# Designing a minibinder for phosphinothricin acetyltransferase

Target, phosphinothricin acetyltransferase from Chloroflexota: MTQPSFQLRAMTLGDIPRLQEIRPTYTSPVILALETSAAPGAALSASWRLVEVPLKTPFSKGDLYNFGPETQEEIRERLLSGKDALEWVALDGDRLAGMVDAQFMNWNHTVFIWNLMIDLDYRRHGLGRQLWDQTVRYARRSGARAVTLETQNTNLAACHFYLKMGCRLVGYHEVYYTNHWQDGEFALFFAYTL

Starting binder, 91 residues: NKDEEKMKKSQINRKFPRLIMQFWAFVQNNGDLSDLSPDVQEQLIEVIELLKEYQSSSDGGVTEEEYKELFKLFFEFLRNFRKEKKAKAAQ

All structures and binding changes here are computed predictions, and none has been confirmed by measurement.

## Helix 1 against the target's loops and strands

What does Gln11Ile + Phe75Asn do to the binder? It is predicted to impair binding greatly. In binder helix 1, Ile11 touches target Leu64 and Tyr65 but cannot make glutamine's hydrogen bond to the Leu64 backbone. In helix 3, Phe75 lies against target Glu73, Glu74 and Glu77, whereas the smaller Asn75 reaches only Glu73. Binder Gln22 and Gly60 also lose hydrogen bonds, so the damage may have several sources.

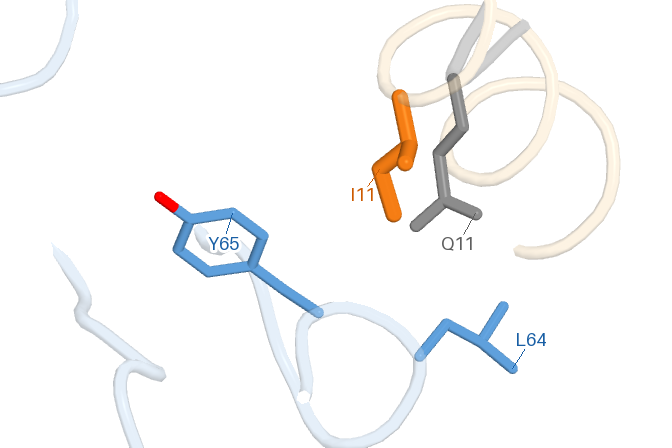
Gln11Ile beside target Leu64 and Tyr65, with the old side chain in gray, the new one in orange and target residues in blue. These views use one predicted model apiece and draw its polar contacts as dashes; the discussion ignores those that don't recur across predictions.

Is the Arg14Phe + Lys15Asn + Arg18Tyr mutant a downgrade from the parent sequence, the best design so far? Yes, a large predicted downgrade, with no reliable bound arrangement. In the parent, these three helix 1 residues form salt bridges with target Glu185, Glu70 and Glu150, respectively. Removing three positive charges from an acidic interface plausibly explains the result, though their separate shares are unknown.

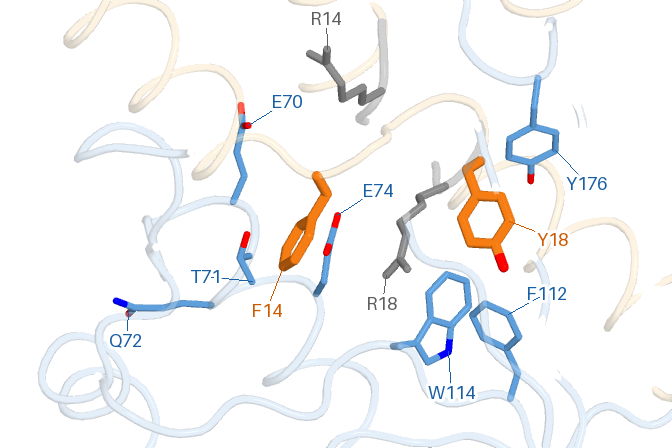
Arg14Phe and Arg18Tyr laid onto the parent's pose, near target residues including Glu70, Glu74, Phe112, Trp114 and Tyr176.

What is the verdict on Met21Ile + Asn30Gln? Strongly detrimental to predicted binding. Binder Met21 rests against Phe112 and Trp114 on the target's strands, while the shorter, branched isoleucine keeps only Trp114. Binder loop position 30 has no lasting contact in either form, so lost reach at 21 is the likelier cause, although binder Gly60 also loses its backbone bond to target Asn179.

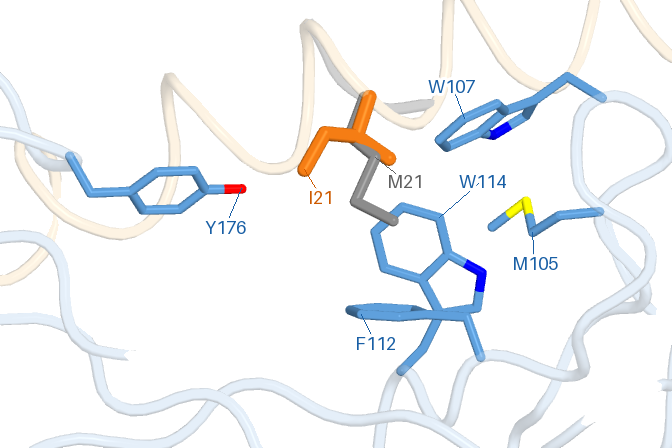
Met21Ile among target Met105, Trp107, Phe112, Trp114 and Tyr176.

## The target's helical glutamates

Does Phe71His + Phe75Met reduce binding? No, it is predicted to increase it. Both phenylalanines of binder helix 3 lie against glutamates, to which they cannot offer conventional hydrogen bonds. His71 stays against target Glu70 and Glu74 and adds hydrogen bonds to the Glu70 backbone and to Glu74. Met75 keeps Glu73 and Glu74 but leaves Glu77. The better polar match may outweigh the loss of binder Lys15's salt bridge to Glu70. This mutant becomes the parent sequence.

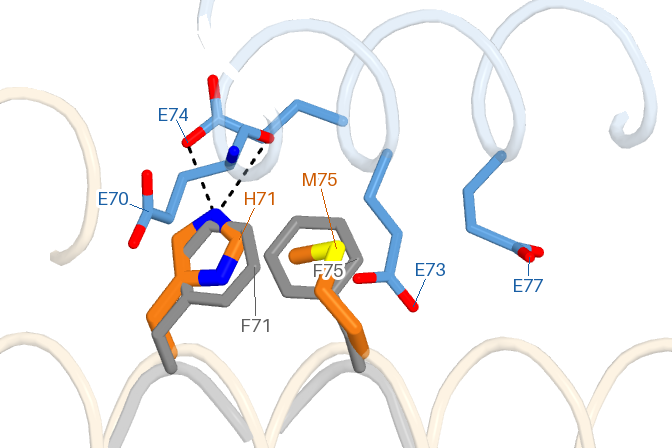
Phe71His and Phe75Met facing target Glu70, Glu73, Glu74 and Glu77.

Might Gln22Arg + His71Ile bind more poorly? Yes, much poorer binding is expected. Binder Gln22 hydrogen-bonds to both Glu74 and Arg78 of the target, since an amide can donate and accept. Arginine gains a salt bridge with Glu74 but brings its positive charge close to Arg78. Ile71 keeps histidine's packing without its hydrogen bonds. Charge repulsion and lost bonds could both contribute.

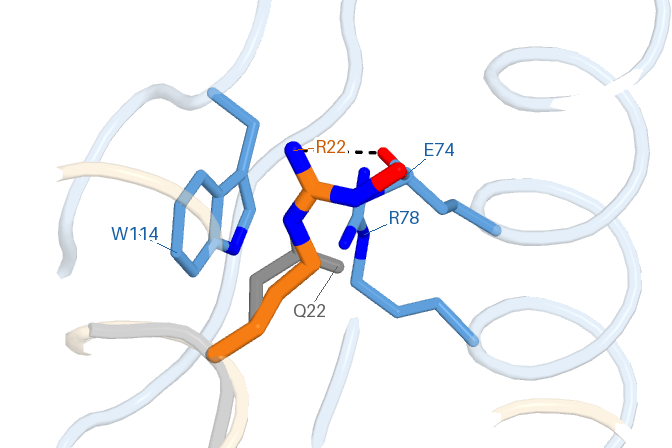
Gln22Arg beside target Glu74, Arg78 and Trp114.

## The two ends of helix 1

Imagine a binder that differs from the parent sequence only by Ser10Ala + Gln28Ser: how would its affinity compare? Its predicted affinity is higher. Ala10 gives up serine's hydrogen bond to target Glu185, against which binder Arg14 now packs. Ser28 keeps glutamine's contact with target Trp107 and adds a hydrogen bond from its own backbone to Asn106. Smaller side chains may let the helix settle more snugly. Both mutations are carried forward.

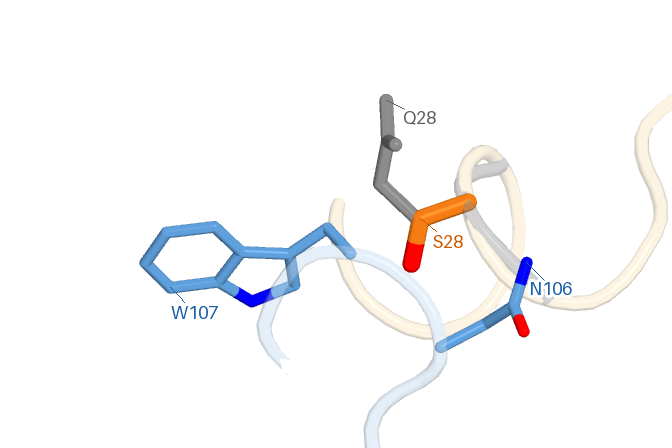
Gln28Ser beside target Asn106 and Trp107.

What does Asn29Leu + Leu78Trp do to binding? It impairs predicted binding. Binder Asn29 hydrogen-bonds to the backbone of target Phe104 and Asn106. Leucine instead sets a nonpolar group against Asp84, Gln103 and Asn106. In helix 3, Trp78 makes fuller contact with target Glu77 than leucine does, but binder Gln22 lets go of Glu74. The added packing seems a poor trade for these polar links.

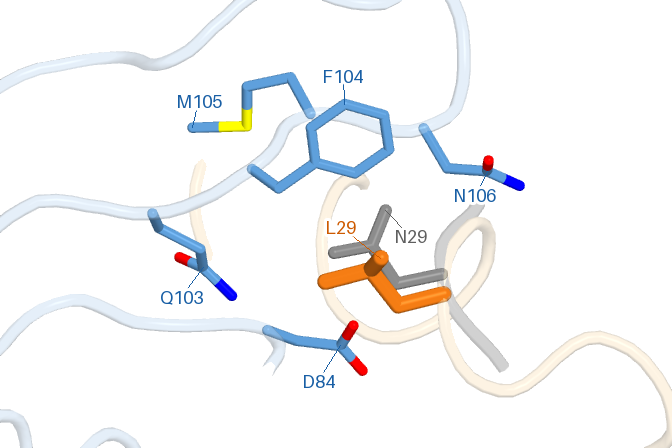
Asn29Leu among target Asp84, Gln103, Phe104, Met105 and Asn106.

Should Phe16Arg + Ala25Ser count as a downgrade? Yes, a downgrade in predicted binding. Binder Phe16 leans on target Thr178, which arginine only grazes. Ser25 touches target Met105 as alanine does, and its hydroxyl gains no bond to the target. Lost packing at 16 may matter, but the contacts change too little for a firm explanation.

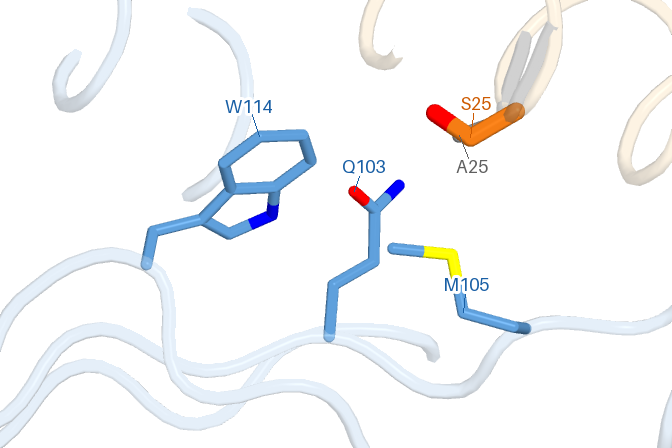
Ala25Ser near target Gln103, Met105 and Trp114.

And the verdict on Gln11Trp + Trp24Tyr? Neutral for predicted binding, so the parent sequence stays. Binder position 11 shifts its packing and hydrogen bond from target Leu64 to Tyr65, again bonding to the backbone. Tyr24 preserves an aromatic contact with target Trp107. Elsewhere a few contacts appear while binder Lys68 loses a salt bridge to Glu70, and the exchanges seem to balance.

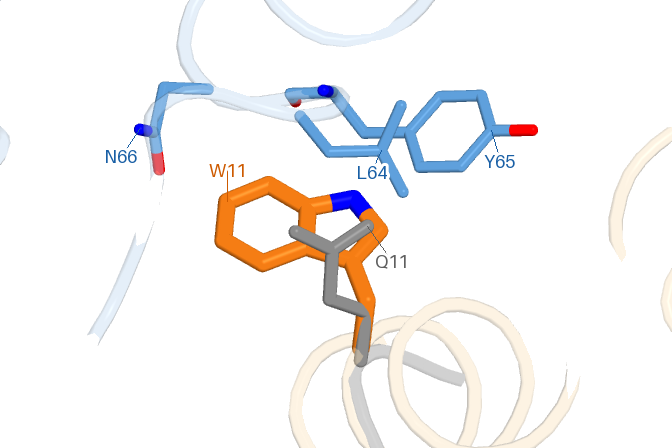
Gln11Trp near target Leu64, Tyr65 and Asn66.

Does Lys9Leu + Gln11Glu + Ala25Thr reduce binding? No, the modelled binding increases. Binder Lys9 has no lasting partner, whereas leucine finds the ring of target Trp181. Glu11 exchanges the Leu64 contacts for a salt bridge with target Lys61. Thr25 keeps Met105 and also reaches Gln103. Any of these gains may help offset binder Arg14's lost salt bridge to Glu185 and Trp24's lost contact with Trp107. All three mutations enter the parent sequence.

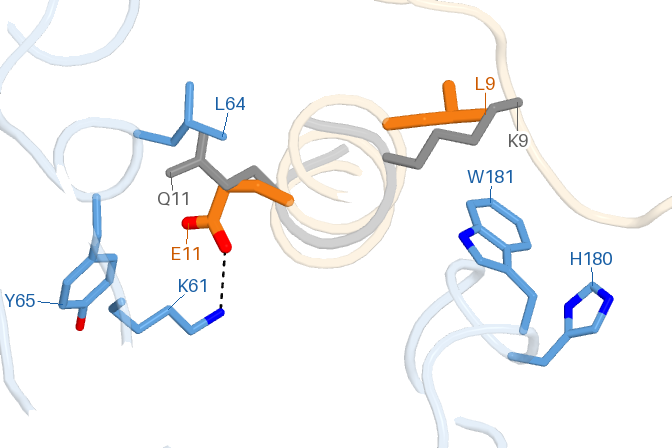
Gln11Glu and Lys9Leu with target Lys61, Leu64, Tyr65, His180 and Trp181.

## Polar contacts along helix 1

Might Glu11Met + Gln22Val be expected to bind more poorly? Yes, poorer binding is predicted. Met11 loses the salt bridge to target Lys61 and finds no stable replacement. Val22 still touches target Trp114 but cannot hydrogen-bond to Glu74 or Arg78. Binder Asn13 also loses its backbone bonds to Thr178. Arg14 regains its salt bridge with Glu185, but that apparently does not compensate.

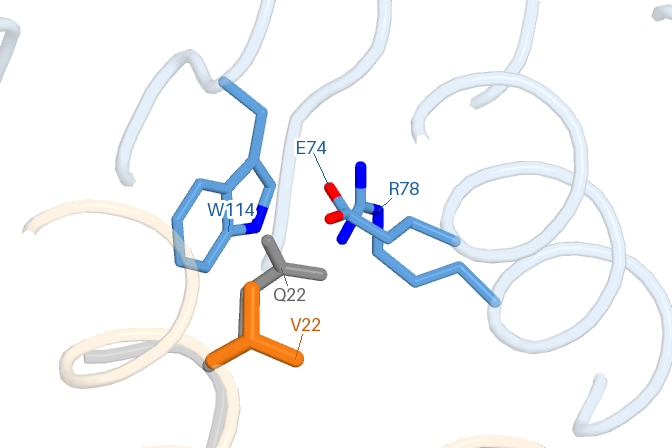
Gln22Val beside target Glu74, Arg78 and Trp114.

Suppose the parent sequence carries Ala10Ile + Pro17Glu + Arg18His: how does affinity compare? Predicted affinity is far lower, and no dependable binding pose emerges. In the parent, binder Ala10 sits against target Gln182, and Pro17 against Tyr176 and Tyr177. Arg18 lies on Trp114, pairs with Glu150 and hydrogen-bonds to the backbone of both. Histidine probably lacks the reach and charge for this, while added bulk at 10 and an acid at 17 may also hurt.

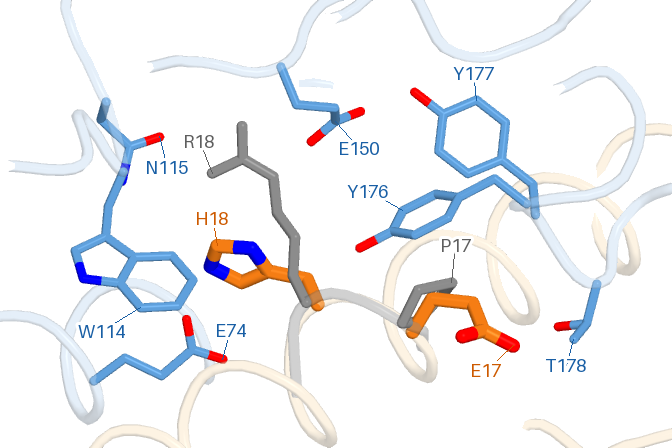
Arg18His and Pro17Glu laid onto the parent's pose, near target residues including Trp114, Glu150, Tyr176 and Tyr177.

## The binder's loop and the edges of the interface

What does Glu11Ser + Gly60His do to binding? It is predicted to impair it. Binder Ser11 touches target Leu64 but has no charge to pair with Lys61. In the binder's loop, Gly60 now has no consistent target contact, and histidine merely brushes His180. Binder Arg14 gains a salt bridge with Glu150, while Asn13 shifts its packing from Thr178 to Tyr177. The lost Lys61 pairing is a plausible cause, though replacing glycine could also strain the loop.

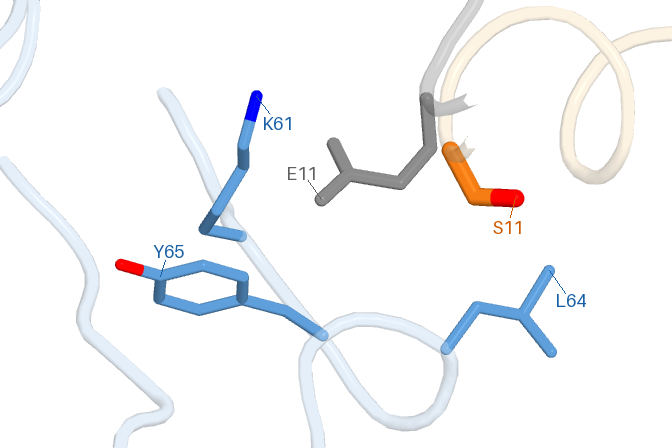
Glu11Ser near target Lys61, Leu64 and Tyr65.

Is Ile48Ala + Asp59Gly a downgrade? No, the prediction is essentially a lateral move, and the parent sequence is kept. Position 48, in binder helix 2, stays clear of the target. Loop position 59 trades a glancing touch of target His180 for one of Asn179. Neither appears to carry much of the interface.

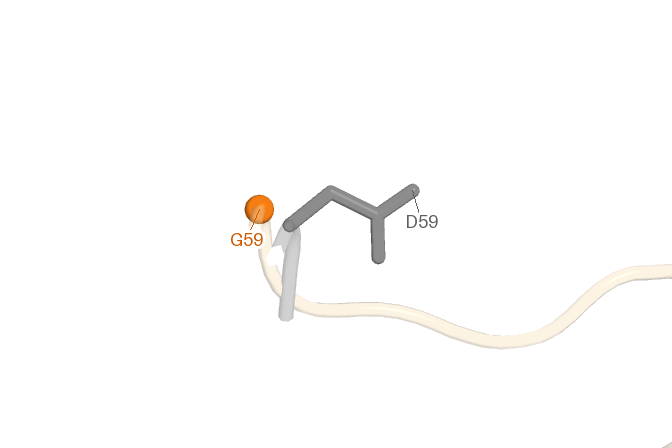
Asp59Gly, with no target residue close enough to be drawn.

What is the verdict on Met7Asp + Arg82Gln? Strongly detrimental, by prediction. In binder helix 1, Met7 covers target Leu64, a nonpolar contact that aspartate abandons. In helix 3, Arg82 pairs with target Glu77 and lies against Leu80, whereas glutamine only skims those two and Ser81. Binder Glu11 also loses its salt bridge to Lys61. Loosening both helices together may explain the size of the drop.

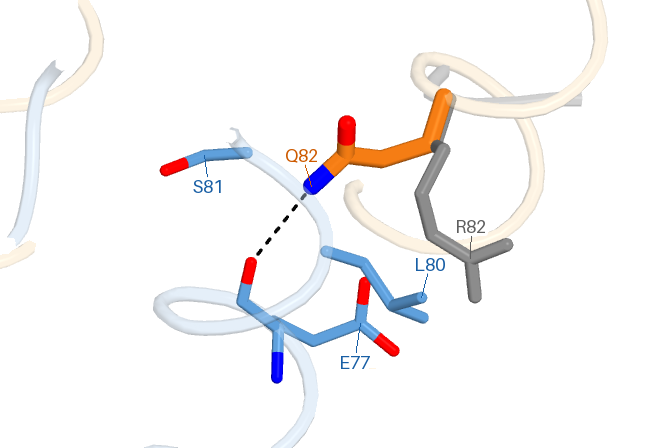
Arg82Gln beside target Glu77, Leu80 and Ser81.

## The resulting design

The best design combines Lys9Leu + Ser10Ala + Gln11Glu + Ala25Thr + Gln28Ser + Phe71His + Phe75Met. It is predicted to bind far better than the starting binder, with a confidently modelled interface.

Its sequence: NKDEEKMKLAEINRKFPRLIMQFWTFVSNNGDLSDLSPDVQEQLIEVIELLKEYQSSSDGGVTEEEYKELHKLFMEFLRNFRKEKKAKAAQ

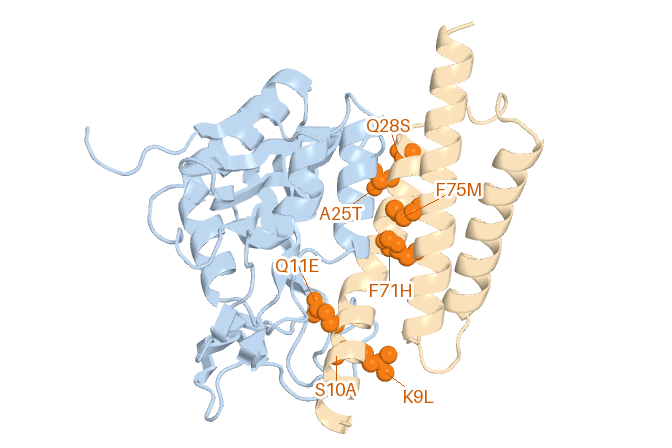
The whole complex, with the target in pale blue, the binder in pale orange and side chains that differ from the start as orange spheres.

## What this target wants from a binder

Because every mutant changes several residues, these preferences are inferences. At the center of binder helix 1, the predictions favor Pro17 against target Tyr176 and Tyr177, Arg18 at Trp114 and Glu150, and a long nonpolar Met21 spanning Phe112 and Trp114. They favor amides at binder positions 13, 22 and 29, hydrogen-bonding respectively to target Thr178, to Glu74 and Arg78, and to the backbone of Phe104 and Asn106.

Toward the ends of that helix, they favor nonpolar binder residues at 7 and 9 for target Leu64 and Trp181, an acid at 11 for Lys61, and compact side chains at 10, 25 and 28. Facing the target's glutamates, helix 3 does best with a hydrogen-bonding histidine at 71, methionine at 75, and arginines at 79 and 82 for Glu73 and Glu77.

The predictions argue against removing the binder's Arg18 or Arg82, shortening Met21, placing a positive charge beside target Arg78, or exchanging the hydrogen bonds of binder positions 22, 29 and 71 for nonpolar packing alone.